# Designing a minibinder against a bacterial DUF5348 domain-containing protein

Target sequence: MADLNMVLKETQKLNGSIRSLLRLSTYDDYDDLSGLHIDYEDGQQLFLQTELREIMEKLSDVTGRIAYLSRPVKETSRLHKNRSGRYETKGGHYYTSGSGIEALIKDDYQEVPYWVWTSVEHDGKGYYLVGHKNIRLDGLTVRVREAV

Starting binder: MVREILEIMTLEQFREILEKDDDLWRYYESVFDGNIEAFFEKVKNAPPLPPPRDDDKYGGNYRAYLMRKLAARLYRFRKDYERTPAYRRAKRQQ

A model of the two together, with the target as the first chain:
């Protein structure tokens, strides 16, 4: 019987193959796949270019997500507001507008607290979590992962 | 830059680009409260983005990562537009 950890492990094994495919397609340098030989007078090749560039875009997003899930967590702590008005972990990691953040949300959506990944923005009055404006940041449990 | 691209693009075409990427759509809906015209004008008037960093995706300056991803789709729209017969005919007559 499969479980989530088995699925995660198999997903992580795919990452190398996905990166190899993205290199073959030249997506990282030419996101419309124009680094490949394409016969622009062939309607079938134009169709494939259109479809494959969307597929490569989605695979690029997938490999980034897999890579993030593979990064070890180095700190889990509660946020506090520092002297400059920014929210900061015990380890000194702080968040500014646009920063990515992984936070433990407690709301009515789930019976148990659940982790989300999102970003921090500022609306002129204060910092908030994109998609979770009603969650107080003061005392919020977050985690920081190792850089790649 | 992207300003010139947005000048040839309709709001519906811009919306279609956002709809193709869940992260761009969520950012737009959450930060601009679904006001497509406000987001369109913000992108049109935005200053150049800083150089990319390896850790921007999911960990660093995520907003900059998203804006680069949007810009890439806008440049792709322009390349497609420049292949149209109407554009090429108009260009030759200038």
């Amino acid at each position: 019987m499969a479980d989530l950890n088995m699925v995660l492990k198999e997903t992580q094994k795919l990452n190398g193959s996905i990166r190899s495919l993205l290199r073959l397609s030249t997506y990282d340098d030419y996101d419309d796949l124009s680094g490949l030989h394409i016969d622009y007078e062939d309607g079938q090749q134009l169709f494939l270019q259109t479809e494959l560039r969307e597929i490569m875009e989605k695979l690029s997003d997938v490999t980034g997500r897999i890579a993030y899930l593979s990064r070890p967590v180095k700190e889990t702590s509660r946020l506090h507001k520092n002297r400059s008005g920014r929210y900061e972990t015990k380890g000194g990691h702080y968040y500014t507008s646009g920063s990515g953040i992984e936070a433990l949300i407690k709301d009515d959506y789930q019976e148990v607290p659940y982790w989300v990944w999102t970003s921090v923005e500022h609306d002129g009055k204060g910092y908030y979590l994109v998609g979770h404006k009603n969650i107080r940041l003061d005392g919020l449990t977050v985690r920081v992962r190792e850089a790649v | 830059m992207v300003r010139e691209i947005l000048e040839i693009m309709t709001l519906e075409q811009f919306r279609e680009i956002l709809e193709k990427d869940d992260d761009l759509w969520r950012y737009y809906e959450s930060v601009f409260d679904g006001n497509i015209e406000a987001f369109f004008e913000k992108v049109k008037n935005a200053p150049p983005l800083p150089p990319p960093r390896d850790d921007d995706k999911y960990g660093g300056n995520y907003r900059a990562y998203l804006m680069r991803k949007l810009a890439a789709r806008l440049y792709r729209f322009r390349k497609d537009y420049e292949r149209t017969p109407a554009y090429r005919r108009a260009k030759r007559q200038q």

All structures and outcomes described here are computed, not measured.

## Trial 1: S30->G

Binder S30 lies in helix 3 and only grazes target V130. With glycine in its place, computed binding is essentially unchanged, and the parent sequence stays. G30 is just as marginal a neighbour of V130, which suggests that the serine hydroxyl contributes little.

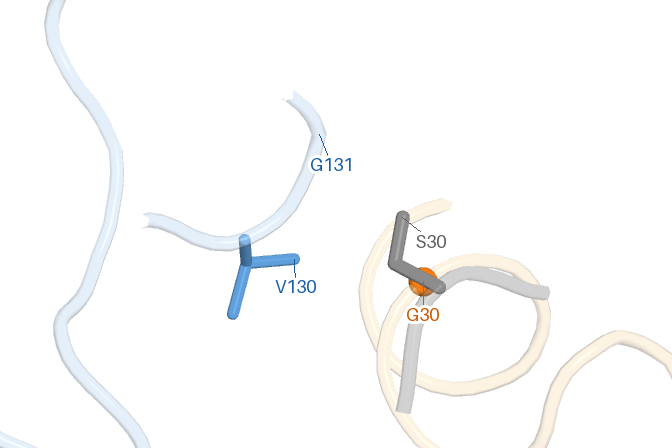
S30->G near target V130 and G131, with the old side chain in gray, the new one in orange and target residues in blue. Only one of the repeated predictions is pictured each time, with dashes for its possible hydrogen bonds; the text counts only contacts that most of the models share.

## Trial 2: R26->N, D33->E, A72->E

Binder R26 in helix 3 and D33 in a loop make no lasting contact with the target, while A72 in helix 5 brushes target D31. The variant comes out level in the prediction and is not kept. N26 and E33 remain out of contact. E72 rests against D31, but pairs two negative charges, so repulsion may cancel any benefit of the closer fit.

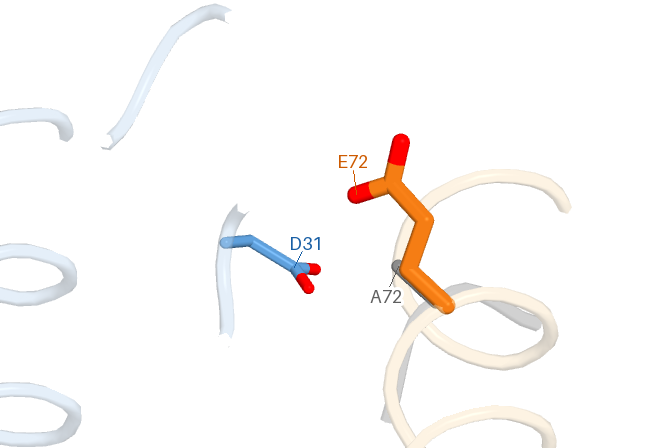
A72->E beside target D31.

## Trial 3: Y62->K

Binder Y62, in helix 5, lays its ring against target W117 and forms a backbone-to-backbone hydrogen bond with target G98. Computed binding goes down sharply with lysine, and the parent sequence is retained. The model finds no reliable placement for this binder. Lysine can make the same backbone bond, so the likely cause is the exchange of a broad aromatic surface for a flexible, charged chain.

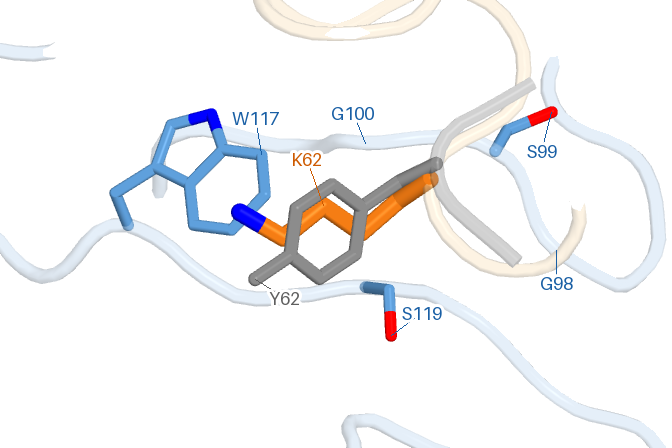
Y62->K laid onto the parent's pose, with target G98, S99, G100, W117 and S119.

## Trial 4: K20->G, I36->V, Y62->F

Binder K20 in helix 2 skims target E54 and K58, I36 in helix 4 has no stable contact, and Y62 sits against target W117. The modelled interface is about as good as before, so the parent sequence stays. G20 and V36 have no lasting contacts. F62 keeps the bond to target G98 and lies against W117 and S119. Taken with trial 3, this suggests that the ring matters and its hydroxyl is dispensable.

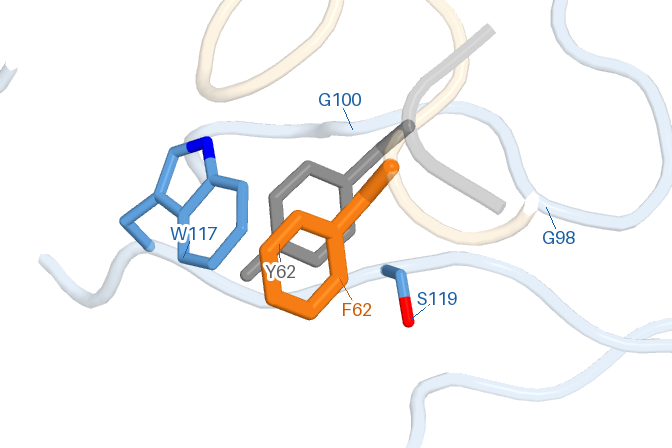
Y62->F with target G98, G100, W117 and S119.

## Trial 5: K57->S, R73->Y, R83->V

Binder K57, in a loop, hydrogen-bonds to the backbone of target S60. In helix 5, R73 forms a salt bridge with target E54, and R83 lies against and hydrogen-bonds to target Y40. The variant is predicted to bind far worse and is discarded. Its position on the target is uncertain. Removing three positive charges from a largely acidic surface is a plausible cause, but their effects cannot be separated.

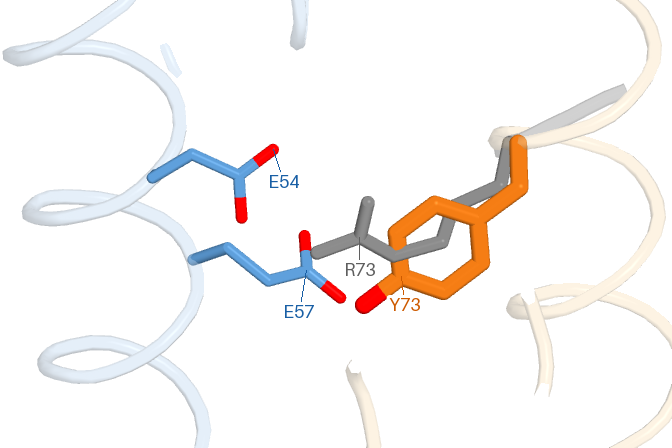
R73->Y laid onto the parent's pose, with target E54 and E57.

## Trial 6: D23->N, R26->A, Y58->K

In helix 3, binder D23 forms a salt bridge with target R65, and R26 has no regular partner. Loop residue Y58 nestles among target G64, R65, Y68 and W117, its backbone hydrogen-bonded to W117. The modelled interface deteriorates severely, and the parent sequence stands. No dependable complex emerges. Lysine at 58 would give up the ring and bring a positive charge near R65, although the loss of the D23 salt bridge may also count.

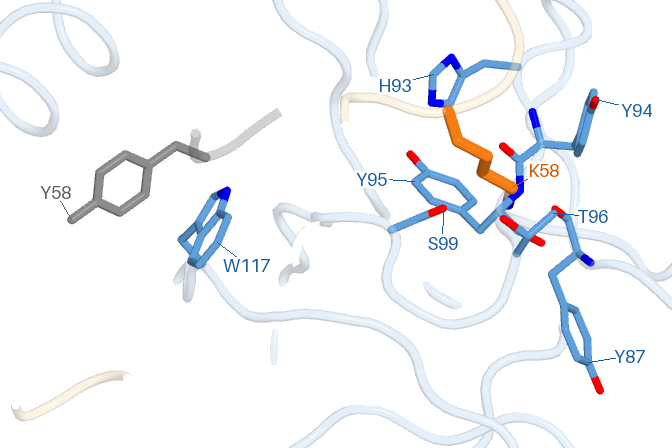
Y58->K laid onto the parent's pose, with target residues including Y95, T96, S99 and W117.

## Trial 7: Y58->F, N61->Q

Binder Y58 occupies the site between target G64, R65, Y68 and W117, and N61, in the same loop, lightly touches target G98. Computed binding holds steady, and neither substitution is adopted. F58 keeps the same neighbours, though without the backbone bond to W117, while Q61 skims target T96 to S99. A ring without a hydroxyl appears sufficient at 58.

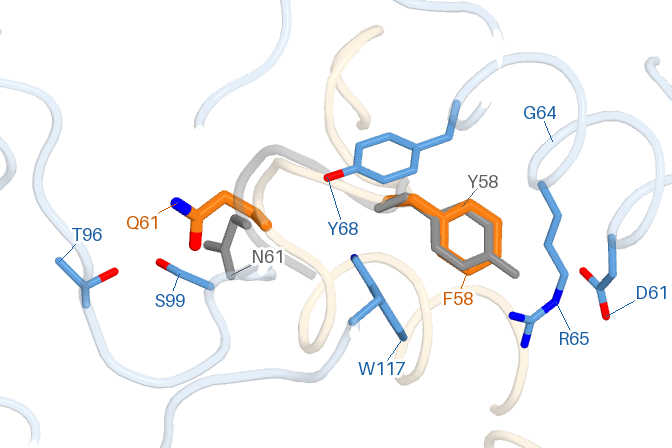
Y58->F and N61->Q with target residues including G64, R65, Y68, S99 and W117.

## Trial 8: Y27->R, R76->A, R83->I

Binder Y27 in helix 3 grazes target E121, and R83 contacts target Y40. R76, in helix 5, forms a salt bridge with target E54, hydrogen-bonds to the backbone of D31 and lies against D32 and the like-charged R53. This variant comes out far behind in the prediction and is dropped. The model cannot settle on a binding position. Alanine could replace little of R76's network, making it a likely contributor, but the other substitutions may share the blame.

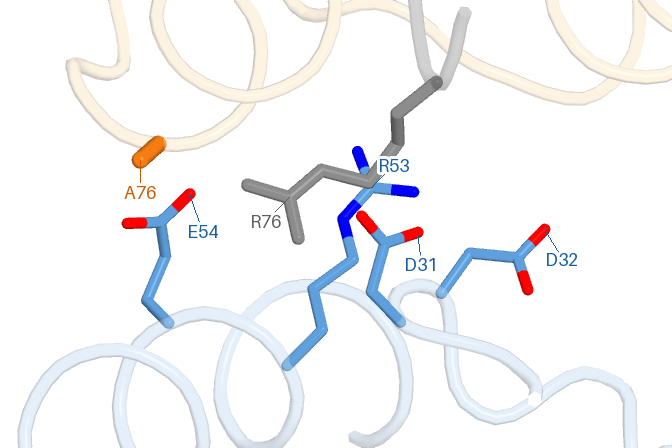
R76->A laid onto the parent's pose, with target D31, D32, R53 and E54.

## Trial 9: R73->I

Here only binder R73, the salt-bridge partner of target E54, changes. Computed binding goes down steeply, leaving the parent sequence in place. There is no trustworthy model of the complex. Isoleucine is short, branched and uncharged, so the lost charge pairing probably explains the drop. Losing R73 might likewise have been enough to account for trial 5.

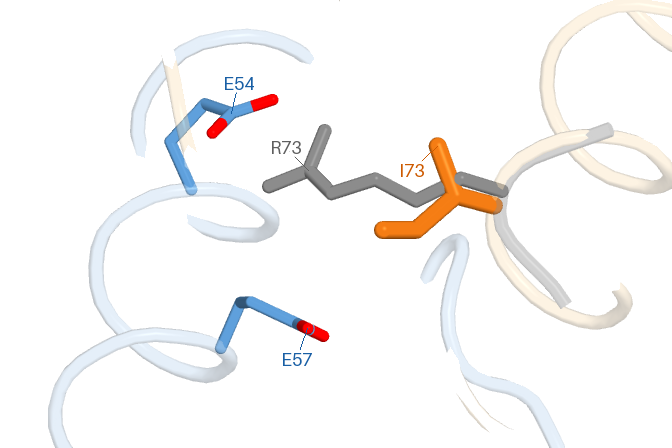
R73->I laid onto the parent's pose, with target E54 and E57.

## Trial 10: E29->Q, Y58->F

Binder E29 in helix 3 has no persistent target contact, whereas Y58 lies against target G64, R65, Y68 and W117. The modelled interface improves, and this variant becomes the parent sequence. Q29 stays out of contact, F58 retains the tyrosine's interactions, and binder N61 gains a hydrogen bond to the backbone of target S97. Removing a negative charge may help against this acidic surface. However, Y58->F also appears in the neutral trial 7, and neither substitution is tested alone, so the credit belongs to the pair.

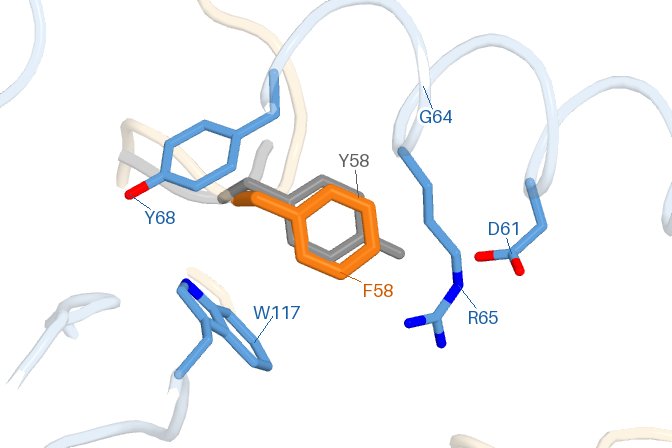
Y58->F with target D61, G64, R65, Y68 and W117.

## Trial 11: S30->L

Binder S30 still makes only glancing contact with target V130. With leucine, the design is predicted to bind better, and the substitution is carried forward. L30 now sits firmly against V130, and the model also shows a salt bridge from binder K69 to target D61. Serine and glycine seem too small to use this hydrophobic spot, whereas leucine can reach it and bury nonpolar surface.

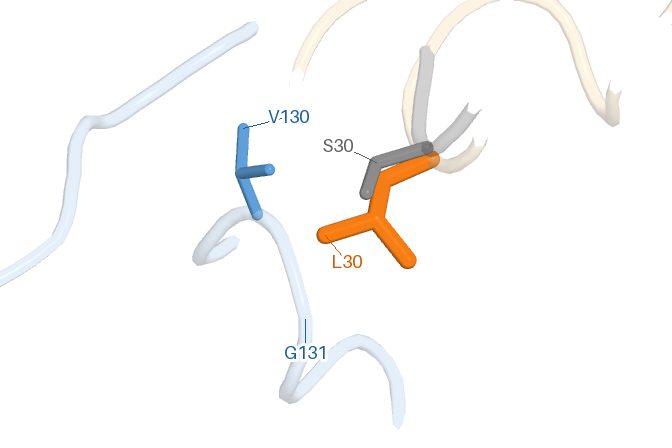
S30->L beside target V130 and G131.

## Trial 12: K20->Q, N61->Q, R73->K

In the current parent sequence, the backbone of binder K20 hydrogen-bonds to target K58. N61 bonds to the backbone of target S97 and rests on G98, and R73 pairs with both target E54 and E57. The prediction is much the same, and the substitutions are set aside. Q20 and Q61 make only faint contacts, while K73 keeps the salt bridge to E57. The contrast with isoleucine suggests that position 73 needs a positive charge more than arginine specifically.

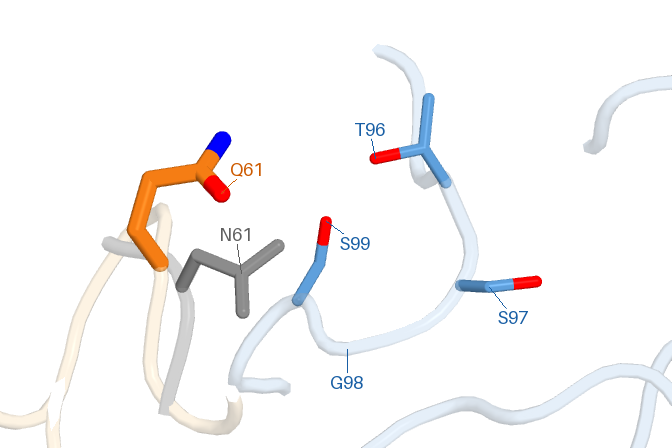
N61->Q with target T96, S97, G98 and S99.

## Trial 13: Y62->W, R63->G

Binder Y62 lies against target W117 and S119. Its helix 5 neighbour R63 lies along target S97 and G98, hydrogen-bonds to their backbones and forms a salt bridge with E121. Computed binding goes down, so the parent sequence is unchanged. W62 spreads over target G100, W117, T118 and S119, but G63 keeps only the backbone bond to G98, and binder F58 loses its bond to W117. The missing arginine side chain is the likelier cause, perhaps compounded by glycine's tendency to loosen a helix.

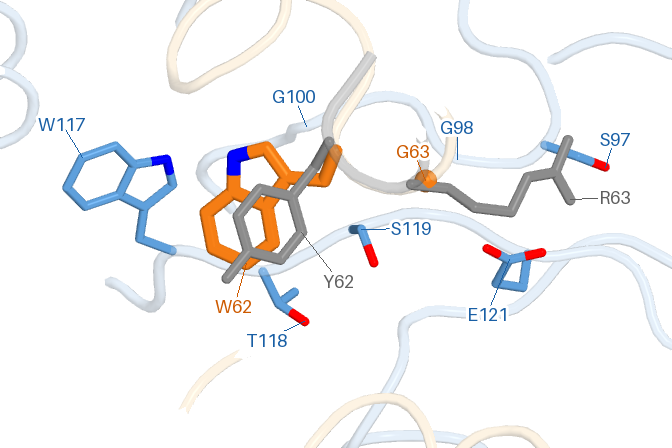
Y62->W and R63->G with target residues including S97, G98, W117, S119 and E121.

## Trial 14: K57->Q, R63->L

Binder K57 hydrogen-bonds to the side chain and backbone of target S60, and R63 engages target S97, G98 and E121. The variant falls far behind in the prediction and is not pursued. No convincing docked arrangement is found. Both substitutions remove a positive charge, and leucine cannot pair with E121, so either or both could be responsible.

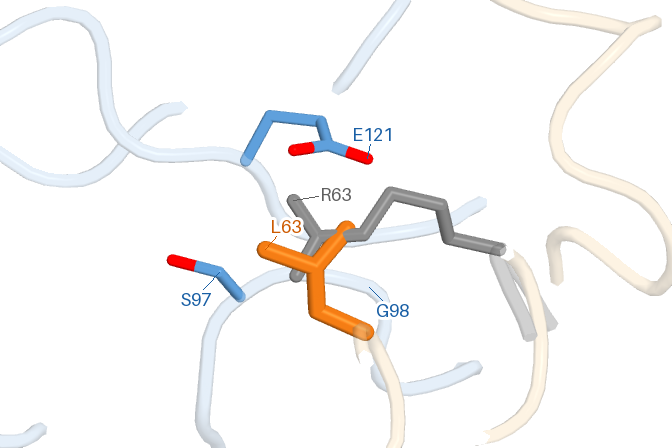
R63->L laid onto the parent's pose, with target S97, G98 and E121.

## Trial 15: D56->N, N61->D

Binder D56, in the loop, forms a salt bridge with target R71, while N61 contacts target S97 and G98. Predicted binding is much worse, and the parent sequence remains. The binder shifts on the target: N56 has no lasting contact, binder D61 merely skims target G98 and S99, and binder K57 loses its bonds to target S60. Glutamine was tolerated at 61 without the S97 bond, so the new negative charge there or the broken bridge at 56 is a likelier explanation.

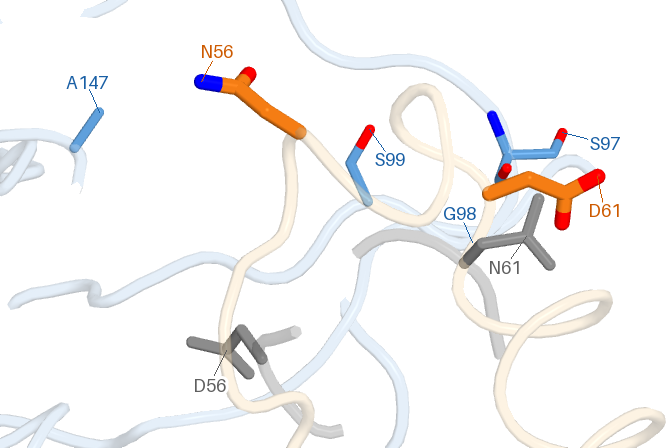
N61->D and D56->N, with the old binder laid onto the new pose, and target S97, G98, S99 and A147.

## Trial 16: D22->A, Y62->W, Y65->H

Binder D22 in helix 3 has no consistent target contact. In helix 5, Y62 lies against target W117 and S119, and Y65 hydrogen-bonds to target D61. Computed binding goes up, and all three substitutions enter the parent sequence. A22 remains out of contact, W62 keeps the tyrosine's partners, and H65 only brushes D61. The contacts do not explain the gain, though a larger ring or one fewer negative charge might help. The acceptance of W62 here does point further toward R63->G as the problem in trial 13.

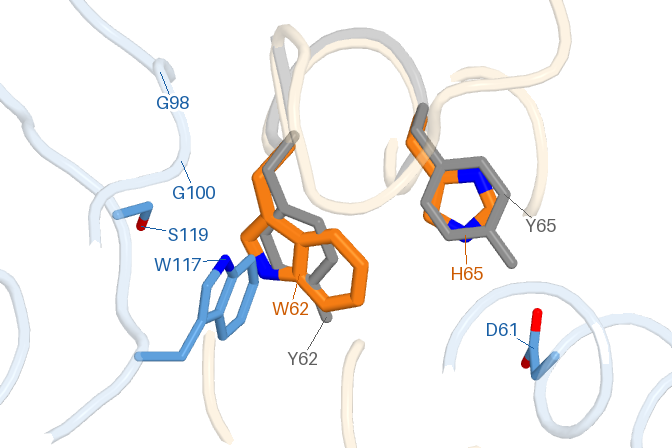
Y62->W and Y65->H with target D61, G98, G100, W117 and S119.

## Trial 17: K57->Y, R63->H, R76->E

Binder K57 now pairs with target D61 as well as bonding to S60. R63 pairs with target E121, and R76 with target E54 and E57. The modelled interface deteriorates greatly, and the parent sequence is kept. The binder has no well-defined position. All three substitutions threaten salt bridges, and E76 would put an acid among the target's acids, but no single cause is isolated.

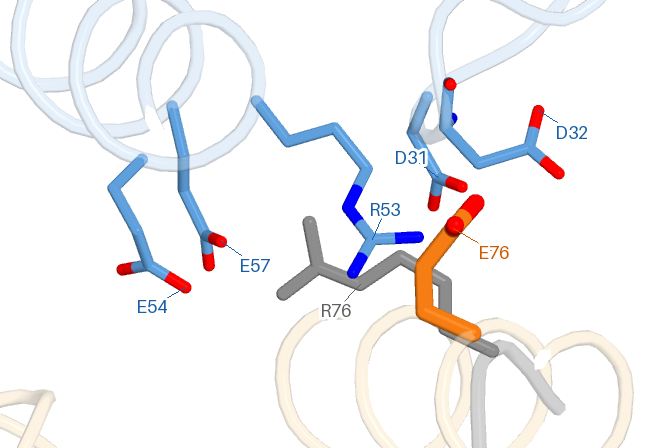
R76->E laid onto the parent's pose, with target D31, D32, R53, E54 and E57.

## The final design

The best design comes from trial 16 and carries D22->A, E29->Q, S30->L, Y58->F, Y62->W and Y65->H. Its interface is confidently modelled, and it is predicted to bind far better than the starting binder.

Final sequence: MVREILEIMTLEQFREILEKDADLWRYYQLVFDGNIEAFFEKVKNAPPLPPPRDDDKFGGNWRAHLMRKLAARLYRFRKDYERTPAYRRAKRQQ

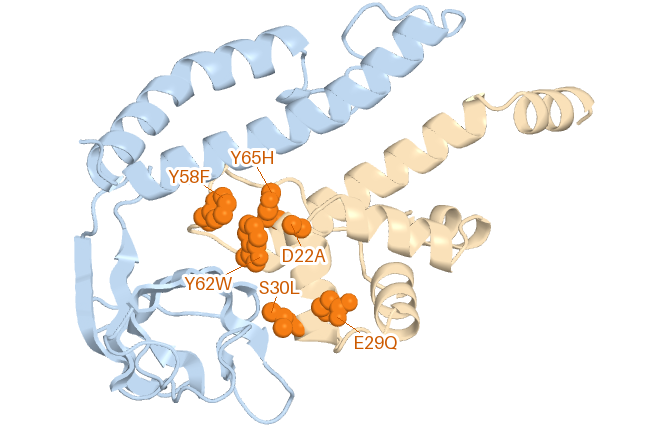
The final complex, with the target in pale blue, the binder in pale orange and side chains that differ from the start as orange spheres.

## What this target wants from a binder

The predictions favor aromatic side chains at binder positions 58 and 62, both against target W117: tyrosine or phenylalanine at 58, and either of these or tryptophan at 62. Backbone hydrogen bonds from binder residues 60, 62 and 63 to target G100 and G98 accompany this core. At binder position 30, leucine against target V130 gives the only gain traced to a single substitution.

They also favor positive charges facing the target's acids. The clearest case is arginine or lysine at binder position 73, opposite target E54 and E57. Binder K57 near target S60 and D61, R63 near E121, and R76 near E54 and E57 also appear worth keeping, as does binder D56 opposite target R71, although these were changed only in combination. Binder K69, K79, D80 and R83 complete the modelled interface, against target D61, D32, R53 and Y40 respectively.

The changes to avoid, by these predictions, are lysine in place of either aromatic anchor, neutralizing or reversing the binder's key positive charges, and moving the negative charge from binder position 56 to 61.